# A nanobody against a pomegranate EF-hand protein

The target was an EF-hand domain-containing protein from Punica granatum.

Target sequence: MGHPKNLPESVAAAVMKKKIIKDHFRKFDQNGDGKLSLRELAMAFDRLGSTAPALRAIFAILKVDENHDGYISGHELDKLVEYVVERGYPVNDSLLN

Starting nanobody, numbered sequentially along its chain: QVQLQESGGGLVQAGGSLRLSCAASGTIFSDLSMGWYRQAPGKERELVAGISSSGRSAYADSVKSRFTISRDNAKNTVYLQMNSLKPEDTAVYYCAAEDADNGRHDYWGQGTQVTVSS

Computed backbone of the complex, before any changes:
Amino acid sequence: MGHPKNLPESVAAAVMKKKIIKDHFRKFDQNGDGKLSLRELAMAFDRLGSTAPALRAIFAILKVDENHDGYISGHELDKLVEYVVERGYPVNDSLLN
Amino acid sequence: QVQLQESGGGLVQAGGSLRLSCAASGTIFSDLSMGWYRQAPGKERELVAGISSSGRSAYADSVKSRFTISRDNAKNTVYLQMNSLKPEDTAVYYCAAEDADNGRHDYWGQGTQVTVSS
Repeated sequence: MGHPKNLPESVAAAVMKKKIIKDHFRKFDQNGDGKLSLRELAMAFDRLGSTAPALRAIFAILKVDENHDGYISGHELDKLVEYVVERGYPVNDSLLN
Repeated sequence: QVQLQESGGGLVQAGGSLRLSCAASGTIFSDLSMGWYRQAPGKERELVAGISSSGRSAYADSVKSRFTISRDNAKNTVYLQMNSLKPEDTAVYYCAAEDADNGRHDYWGQGTQVTVSS
């Protein structure tokens, strides 16, 4: 299924979607230390429209927390963004509600 | 579509044990990440435990060391073993599962009542 006219737009949309999601999660770093706790992640997933935000936060930590400290920080934030994209969050709808 | 059915709730004396089950159907169970919430009368629904599709688990602080979440992929079932039960564990327990394709939707069971008498 080729879409030559849409290929640059789909790449640009994917890059923009990741940036929007990354910025969304950064907003929940309430103490500004560059780390997202389970509570902060749950609030971020709740704002994205999850009906089970604490569970979604646990699943994210279990997937991306490489040093097992219970926080998502540094390059783990990029892994979190990839995880969120895979789960089909509608970025423009969730961030505007 | 995924359907979740809880069972195993009931009345138990403080210090006793119960095992809750959540049977799932309608998808590949081994891909499903699941967990338990509970809601006591007059309180907000709260996380109890979660288990990822790979079998890793996490717990709320209030139930650590007393509760164990596990999965049996051959039976398409997630379990919550509840030991050393306290009256404050009294609640309706809900099974929930991640909709991996829609982040704004999760699957929920109808709930099962657990009552712990002193």

All structures and effects described here came from computation, and none was measured in an experiment.

## CDR2 and the surface around target L55 and L62

The first variant carried R56W in the binder's CDR2, and predicted binding was weaker than for the starting design. The arginine had rested against target L62 and formed hydrogen bonds to that residue's backbone and to target H68. Tryptophan lay against both residues but made neither bond, exchanging a flexible polar side chain for a broad, rigid ring.

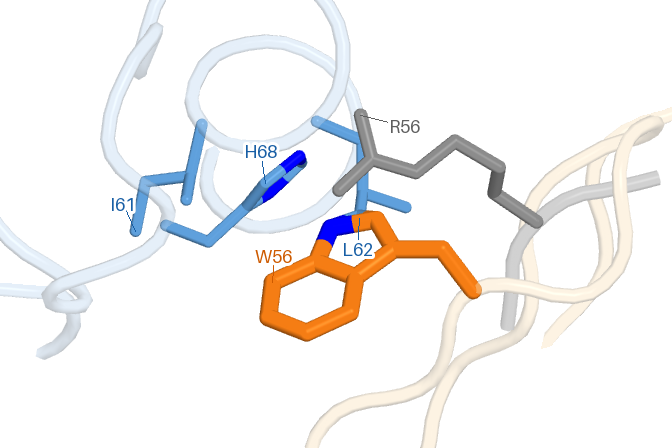
Binder substitution R56W near target I61, L62 and H68, with the old side chain in gray, the new one in orange and target residues in blue. Here and below, any dashes link polar atoms that lie close in one sampled model; a bond that most other predictions lack is treated as absent in the text.

R56S, at the same position, was predicted to be harmless, though it brought no gain and was not kept. Serine also gave up both hydrogen bonds, retaining only the contact with target L62. Those bonds therefore seemed dispensable, and tryptophan's penalty more likely came from its bulk or shape.

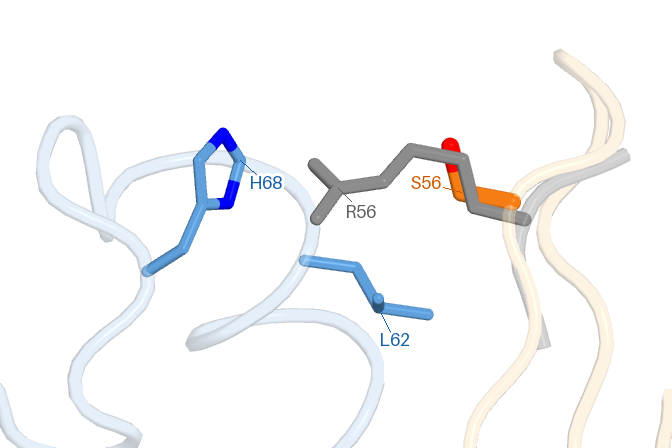
Binder substitution R56S beside target L62 and H68.

With G50Q, also in CDR2, predicted binding was much weaker. The glycine had only grazed target L55, and the variant could not be placed reliably on the target. A plausible reading is that glycine left room for the leucine, which a long polar side chain would crowd.

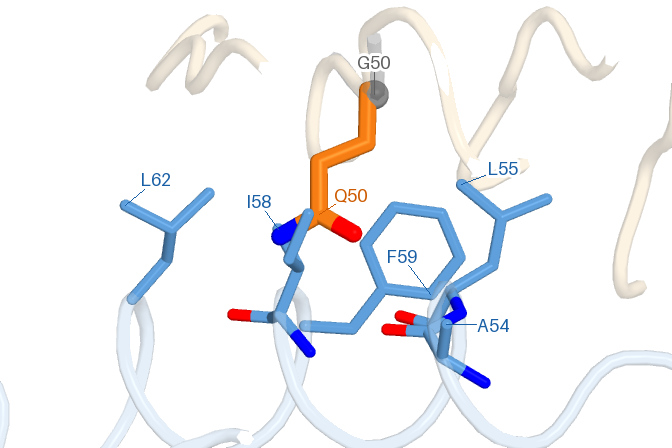
Binder substitution G50Q, overlaid on the earlier design's pose, with target L55, I58 and F59.

In CDR1, G35F was predicted to be very harmful. This glycine also lay just within reach of target L55, and its replacement left the complex without a dependable model. Phenylalanine generally suits a leucine neighbour, so the difficulty was probably a lack of space.

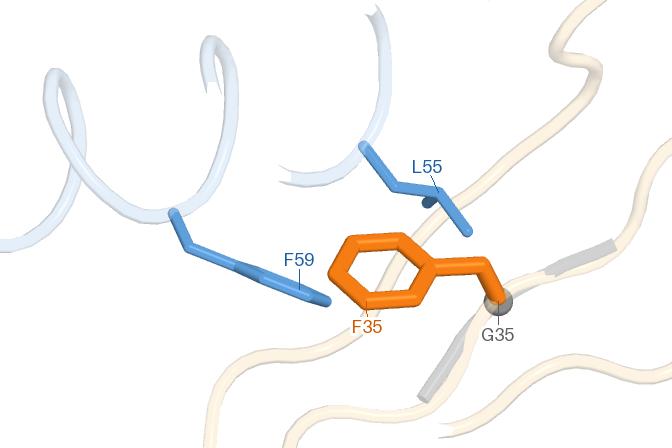
Binder substitution G35F, overlaid on the earlier design's pose, with target L55 and F59.

## CDR3 and the region around target T51 and R56

R104Y weakened predicted binding. Tyrosine preserved the arginine's packing against target G49 and P90, and its backbone gained a hydrogen bond to target T51. Elsewhere, binder R56 lost its packing on target L62, and binder D106 lost a hydrogen bond to the backbone of target A52. These losses, or the missing positive charge, may have outweighed the new bond.

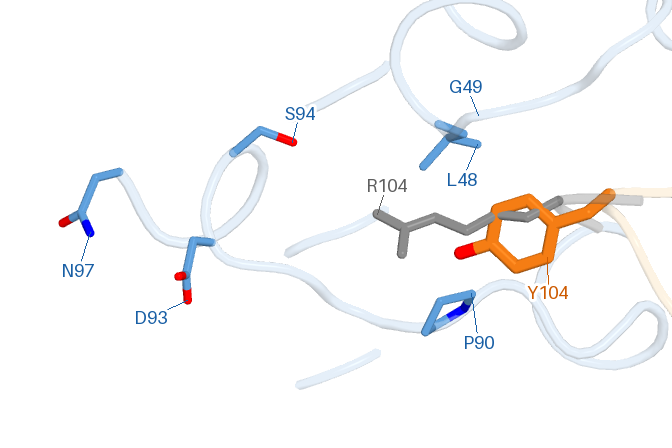
Binder substitution R104Y with target G49, P90 and D93.

The D106N variant left predicted binding essentially unchanged and was not adopted. The aspartate had formed hydrogen bonds with target T51 and A52 and a salt bridge with target R56, whereas asparagine simply packed against target L55. Binder Y37 also lost contact with target A52. However, the backbones of binder G103 and R104 gained hydrogen bonds to target R56 and T51, respectively, which may have compensated.

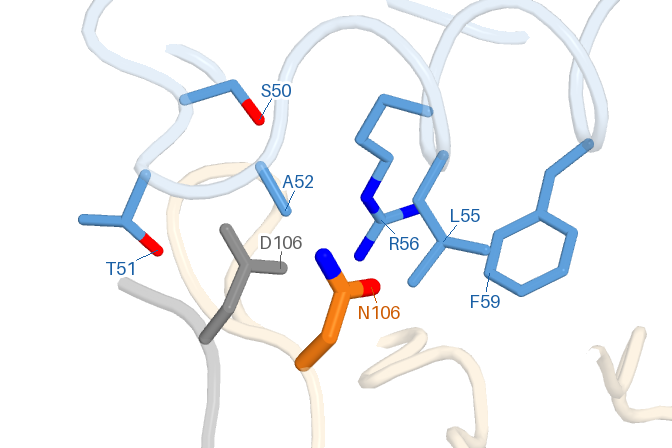
Binder substitution D106N with target T51, A52, L55 and R56.

Predicted binding fell sharply with R104E. The arginine had lain against target G49 and P90, but no convincing arrangement emerged for the glutamate variant. Since neutral tyrosine had been less damaging, the position may favor positive charge, perhaps because the acidic target D93 was nearby.

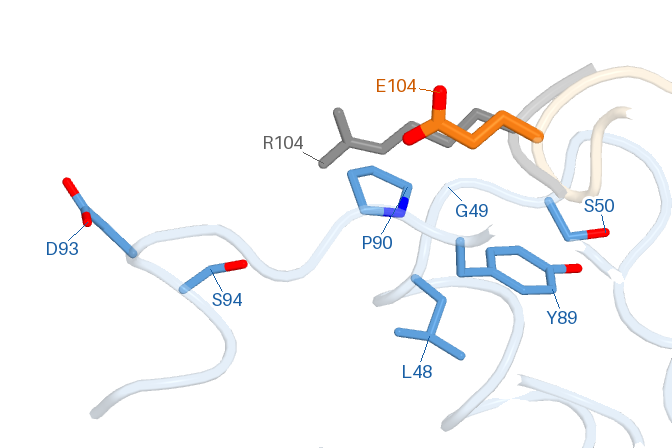
Binder substitution R104E with target G49, P90 and D93.

D99Q was predicted to be strongly harmful, and its position on the target was uncertain. The aspartate had bonded to target R56 through its backbone, which glutamine could in principle also do, so the contact alone did not explain the result. The short acidic side chain may have helped to shape CDR3.

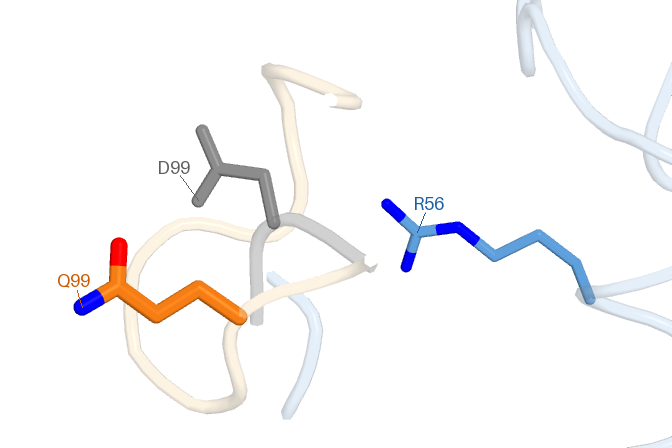
Binder substitution D99Q, overlaid on the earlier design's pose, with target R56.

Lengthening a side chain by one carbon in N102Q gave weaker predicted binding. The asparagine's backbone had hydrogen-bonded to target R56, while glutamine merely brushed target R87. Binder D99 and H105 lost their backbone bonds to target R56 too, although binder G103 gained one, and binder R104 traded contact with target G49 for Y89. The loop appeared to have rearranged around the target's arginine.

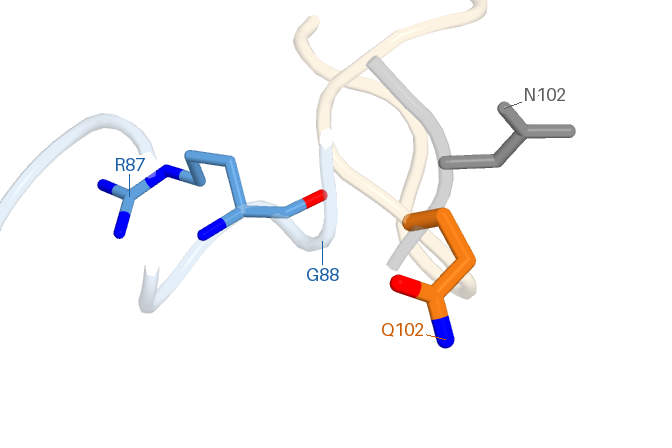
Binder substitution N102Q beside target R87 and G88.

H105E was likewise predicted to be harmful. Glutamate retained the histidine's backbone bond to target R56 and added a hydrogen bond to target T51, and binder G103 and R104 gained backbone bonds. Against this, binder D106 lost a bond to target T51, while binder Y37 and A58 lost their packing on target A52 and I58, respectively. The added polar contacts apparently did not make up for these losses.

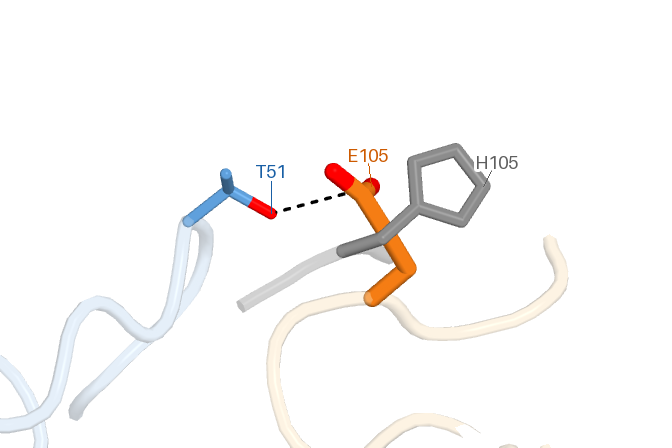
Binder substitution H105E beside target T51.

## CDR1 and the helix bearing target F59

For S33I, predicted binding was far weaker. The serine had sat against the ring of target F59, and the isoleucine variant yielded no trustworthy complex. A hydrophobic residue might seem a natural partner for that ring, but the larger, branched side chain probably did not fit.

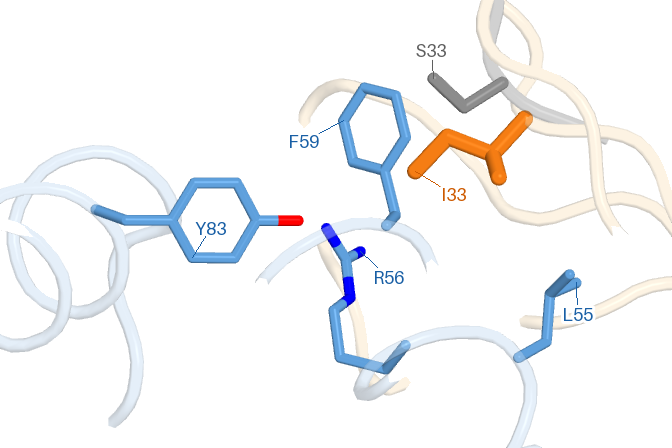
Binder substitution S33I with target L55, R56, F59 and Y83.

G35Y proved very harmful in the predictions. The glycine's light contact with target L55 again gave way to an unresolved binding mode. The similar results for tyrosine and phenylalanine pointed to ring size as the problem, with or without a hydroxyl group.

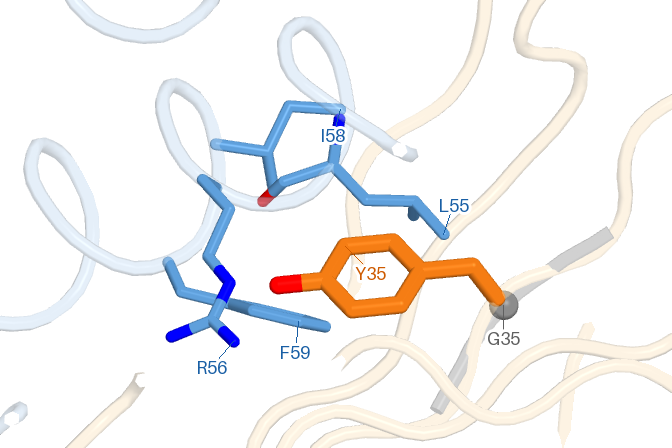
Binder substitution G35Y, overlaid on the earlier design's pose, with target L55, I58 and F59.

S52I in CDR2 made predicted binding stronger, and this variant replaced the starting nanobody as the best design so far. Serine had scarcely reached target F59 and L62, whereas isoleucine packed against both and against target K63. Its branched hydrocarbon probably filled spare room along the helix and covered a nonpolar surface that serine had left exposed.

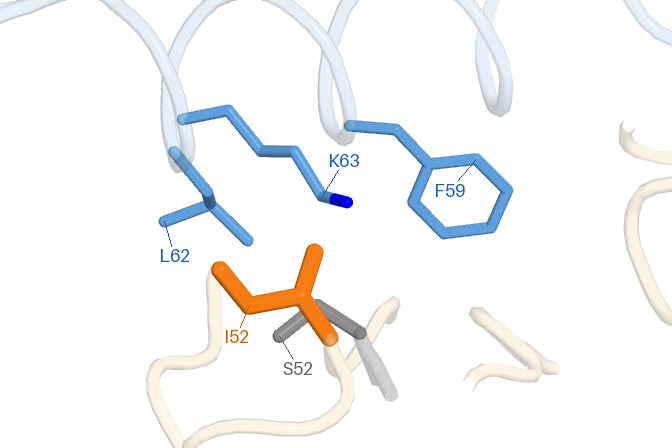
Binder substitution S52I with target F59, L62 and K63.

## Polar and nonpolar contacts across CDR2 and CDR3

Added to the design carrying S52I, D106L made predicted binding much weaker. Leucine touched target A52 and R56 but could not reproduce the aspartate's hydrogen bonds to target T51 and A52 or its salt bridge to target R56. Binder D99, N102 and G103 also lost backbone bonds, while binder R104 gained some. Given the earlier tolerance of asparagine, polarity seemed more important here than charge itself.

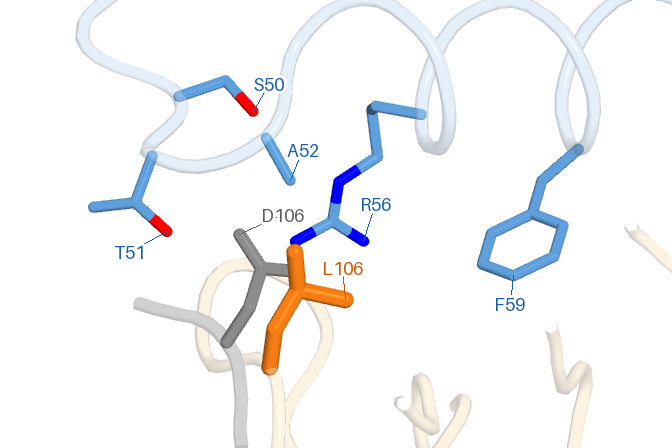
Binder substitution D106L with target T51, A52 and R56.

A58M in CDR2 was predicted to be helpful, and it joined S52I in the best design so far. Alanine had contacted target I58 and L62, and methionine kept both while extending to target I61. Its long, flexible, nonpolar side chain appeared well matched to this hydrophobic patch. Binder Y37 also gained a hydrogen bond to the backbone of target A54, while binder R56 lost its bond to target H68.

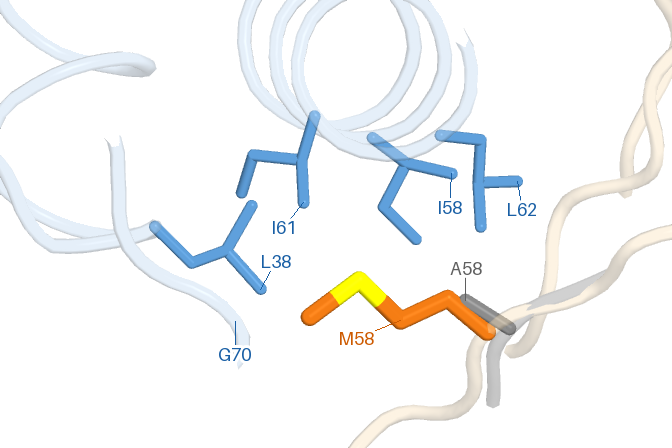
Binder substitution A58M with target I58, I61 and L62.

Predicted binding was weaker with I52W than with the best design so far. Tryptophan maintained the isoleucine's contacts with target F59, L62 and K63 and reached target Y83 as well, but binder S33 lost its hydrogen bond to target K63. The large ring may have disturbed its neighbours, suggesting that a medium-sized side chain fitted best.

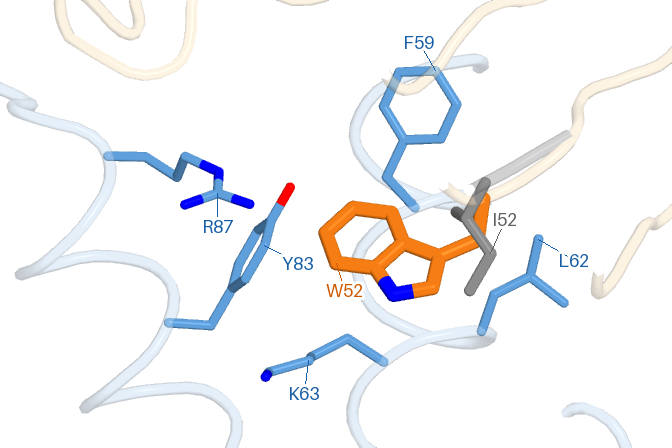
Binder substitution I52W with target F59, L62, K63 and Y83.

E98W in CDR3 caused a large drop in predicted binding. The glutamate had formed salt bridges with target R56, K63 and R87 and a hydrogen bond with target Y83. Tryptophan packed against target R56, F59 and Y83 but replaced none of those bonds, probably leaving the cluster of positive charges without its central partner. Binder S33 and L47 lost contacts too, and new hydrogen bonds from binder D106 and W108 did not offset the damage.

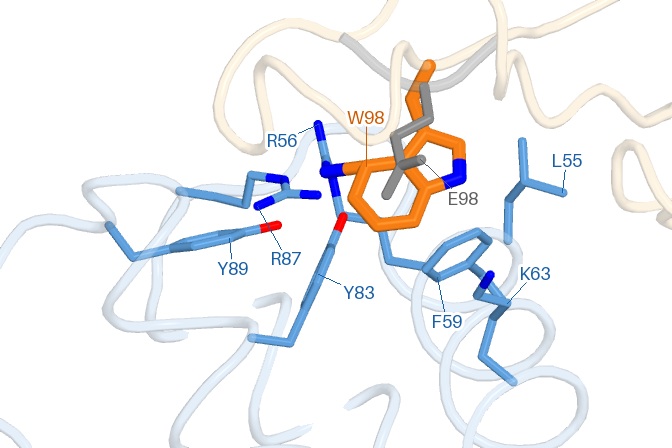
Binder substitution E98W with target R56, F59, K63, Y83 and R87.

G103A was predicted to be harmful. The glycine's backbone had hydrogen-bonded to the backbone of target R87 and to target Y89, whereas alanine only rested against target Y89. Glycine can adopt backbone angles that are unfavorable for other residues, and this turn of CDR3 may have depended on that freedom.

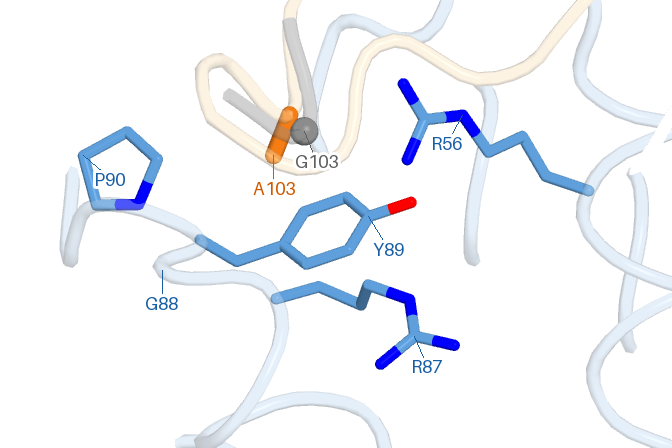
Binder substitution G103A with target R87, G88 and Y89.

## The interface as a whole

The best design overall carried S52I/A58M. Its predicted binding was much stronger than that of the starting nanobody, and its interface was modelled with moderate confidence.

Final sequence: QVQLQESGGGLVQAGGSLRLSCAASGTIFSDLSMGWYRQAPGKERELVAGIISSGRSMYADSVKSRFTISRDNAKNTVYLQMNSLKPEDTAVYYCAAEDADNGRHDYWGQGTQVTVSS

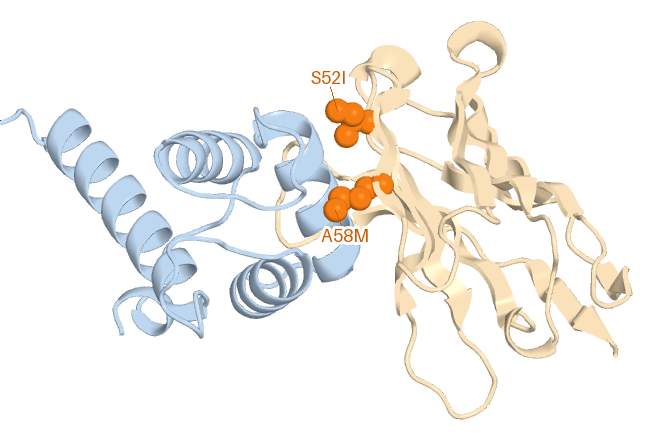
The final complex, with the target in pale blue, the binder in pale orange and the side chains that differ from the start as orange spheres.

The predictions favored nonpolar coverage of the target helix running from A54 to K63. Isoleucine at binder position 52 met target F59 and L62, methionine at 58 met target I58, I61 and L62, and the framework residues Y37 and L47, which were never varied, covered target L55. Close by, the models preferred very small side chains, with glycine at binder positions 35 and 50 and serine at 33. Binder position 56 accepted either arginine or serine.

In CDR3, the predictions favored glutamate at binder position 98, facing target R56, K63 and R87, and a polar aspartate or asparagine at 106. They also favored retaining binder D99, N102, G103 and H105, whose backbones bonded to the target, along with the positively charged R104. The changes to avoid were added bulk at binder positions 33, 35 and 50, tryptophan at 52, 56 or 98, leucine at 106, an acidic residue at 104 or 105, and even modest substitutions that unsettled the CDR3 backbone.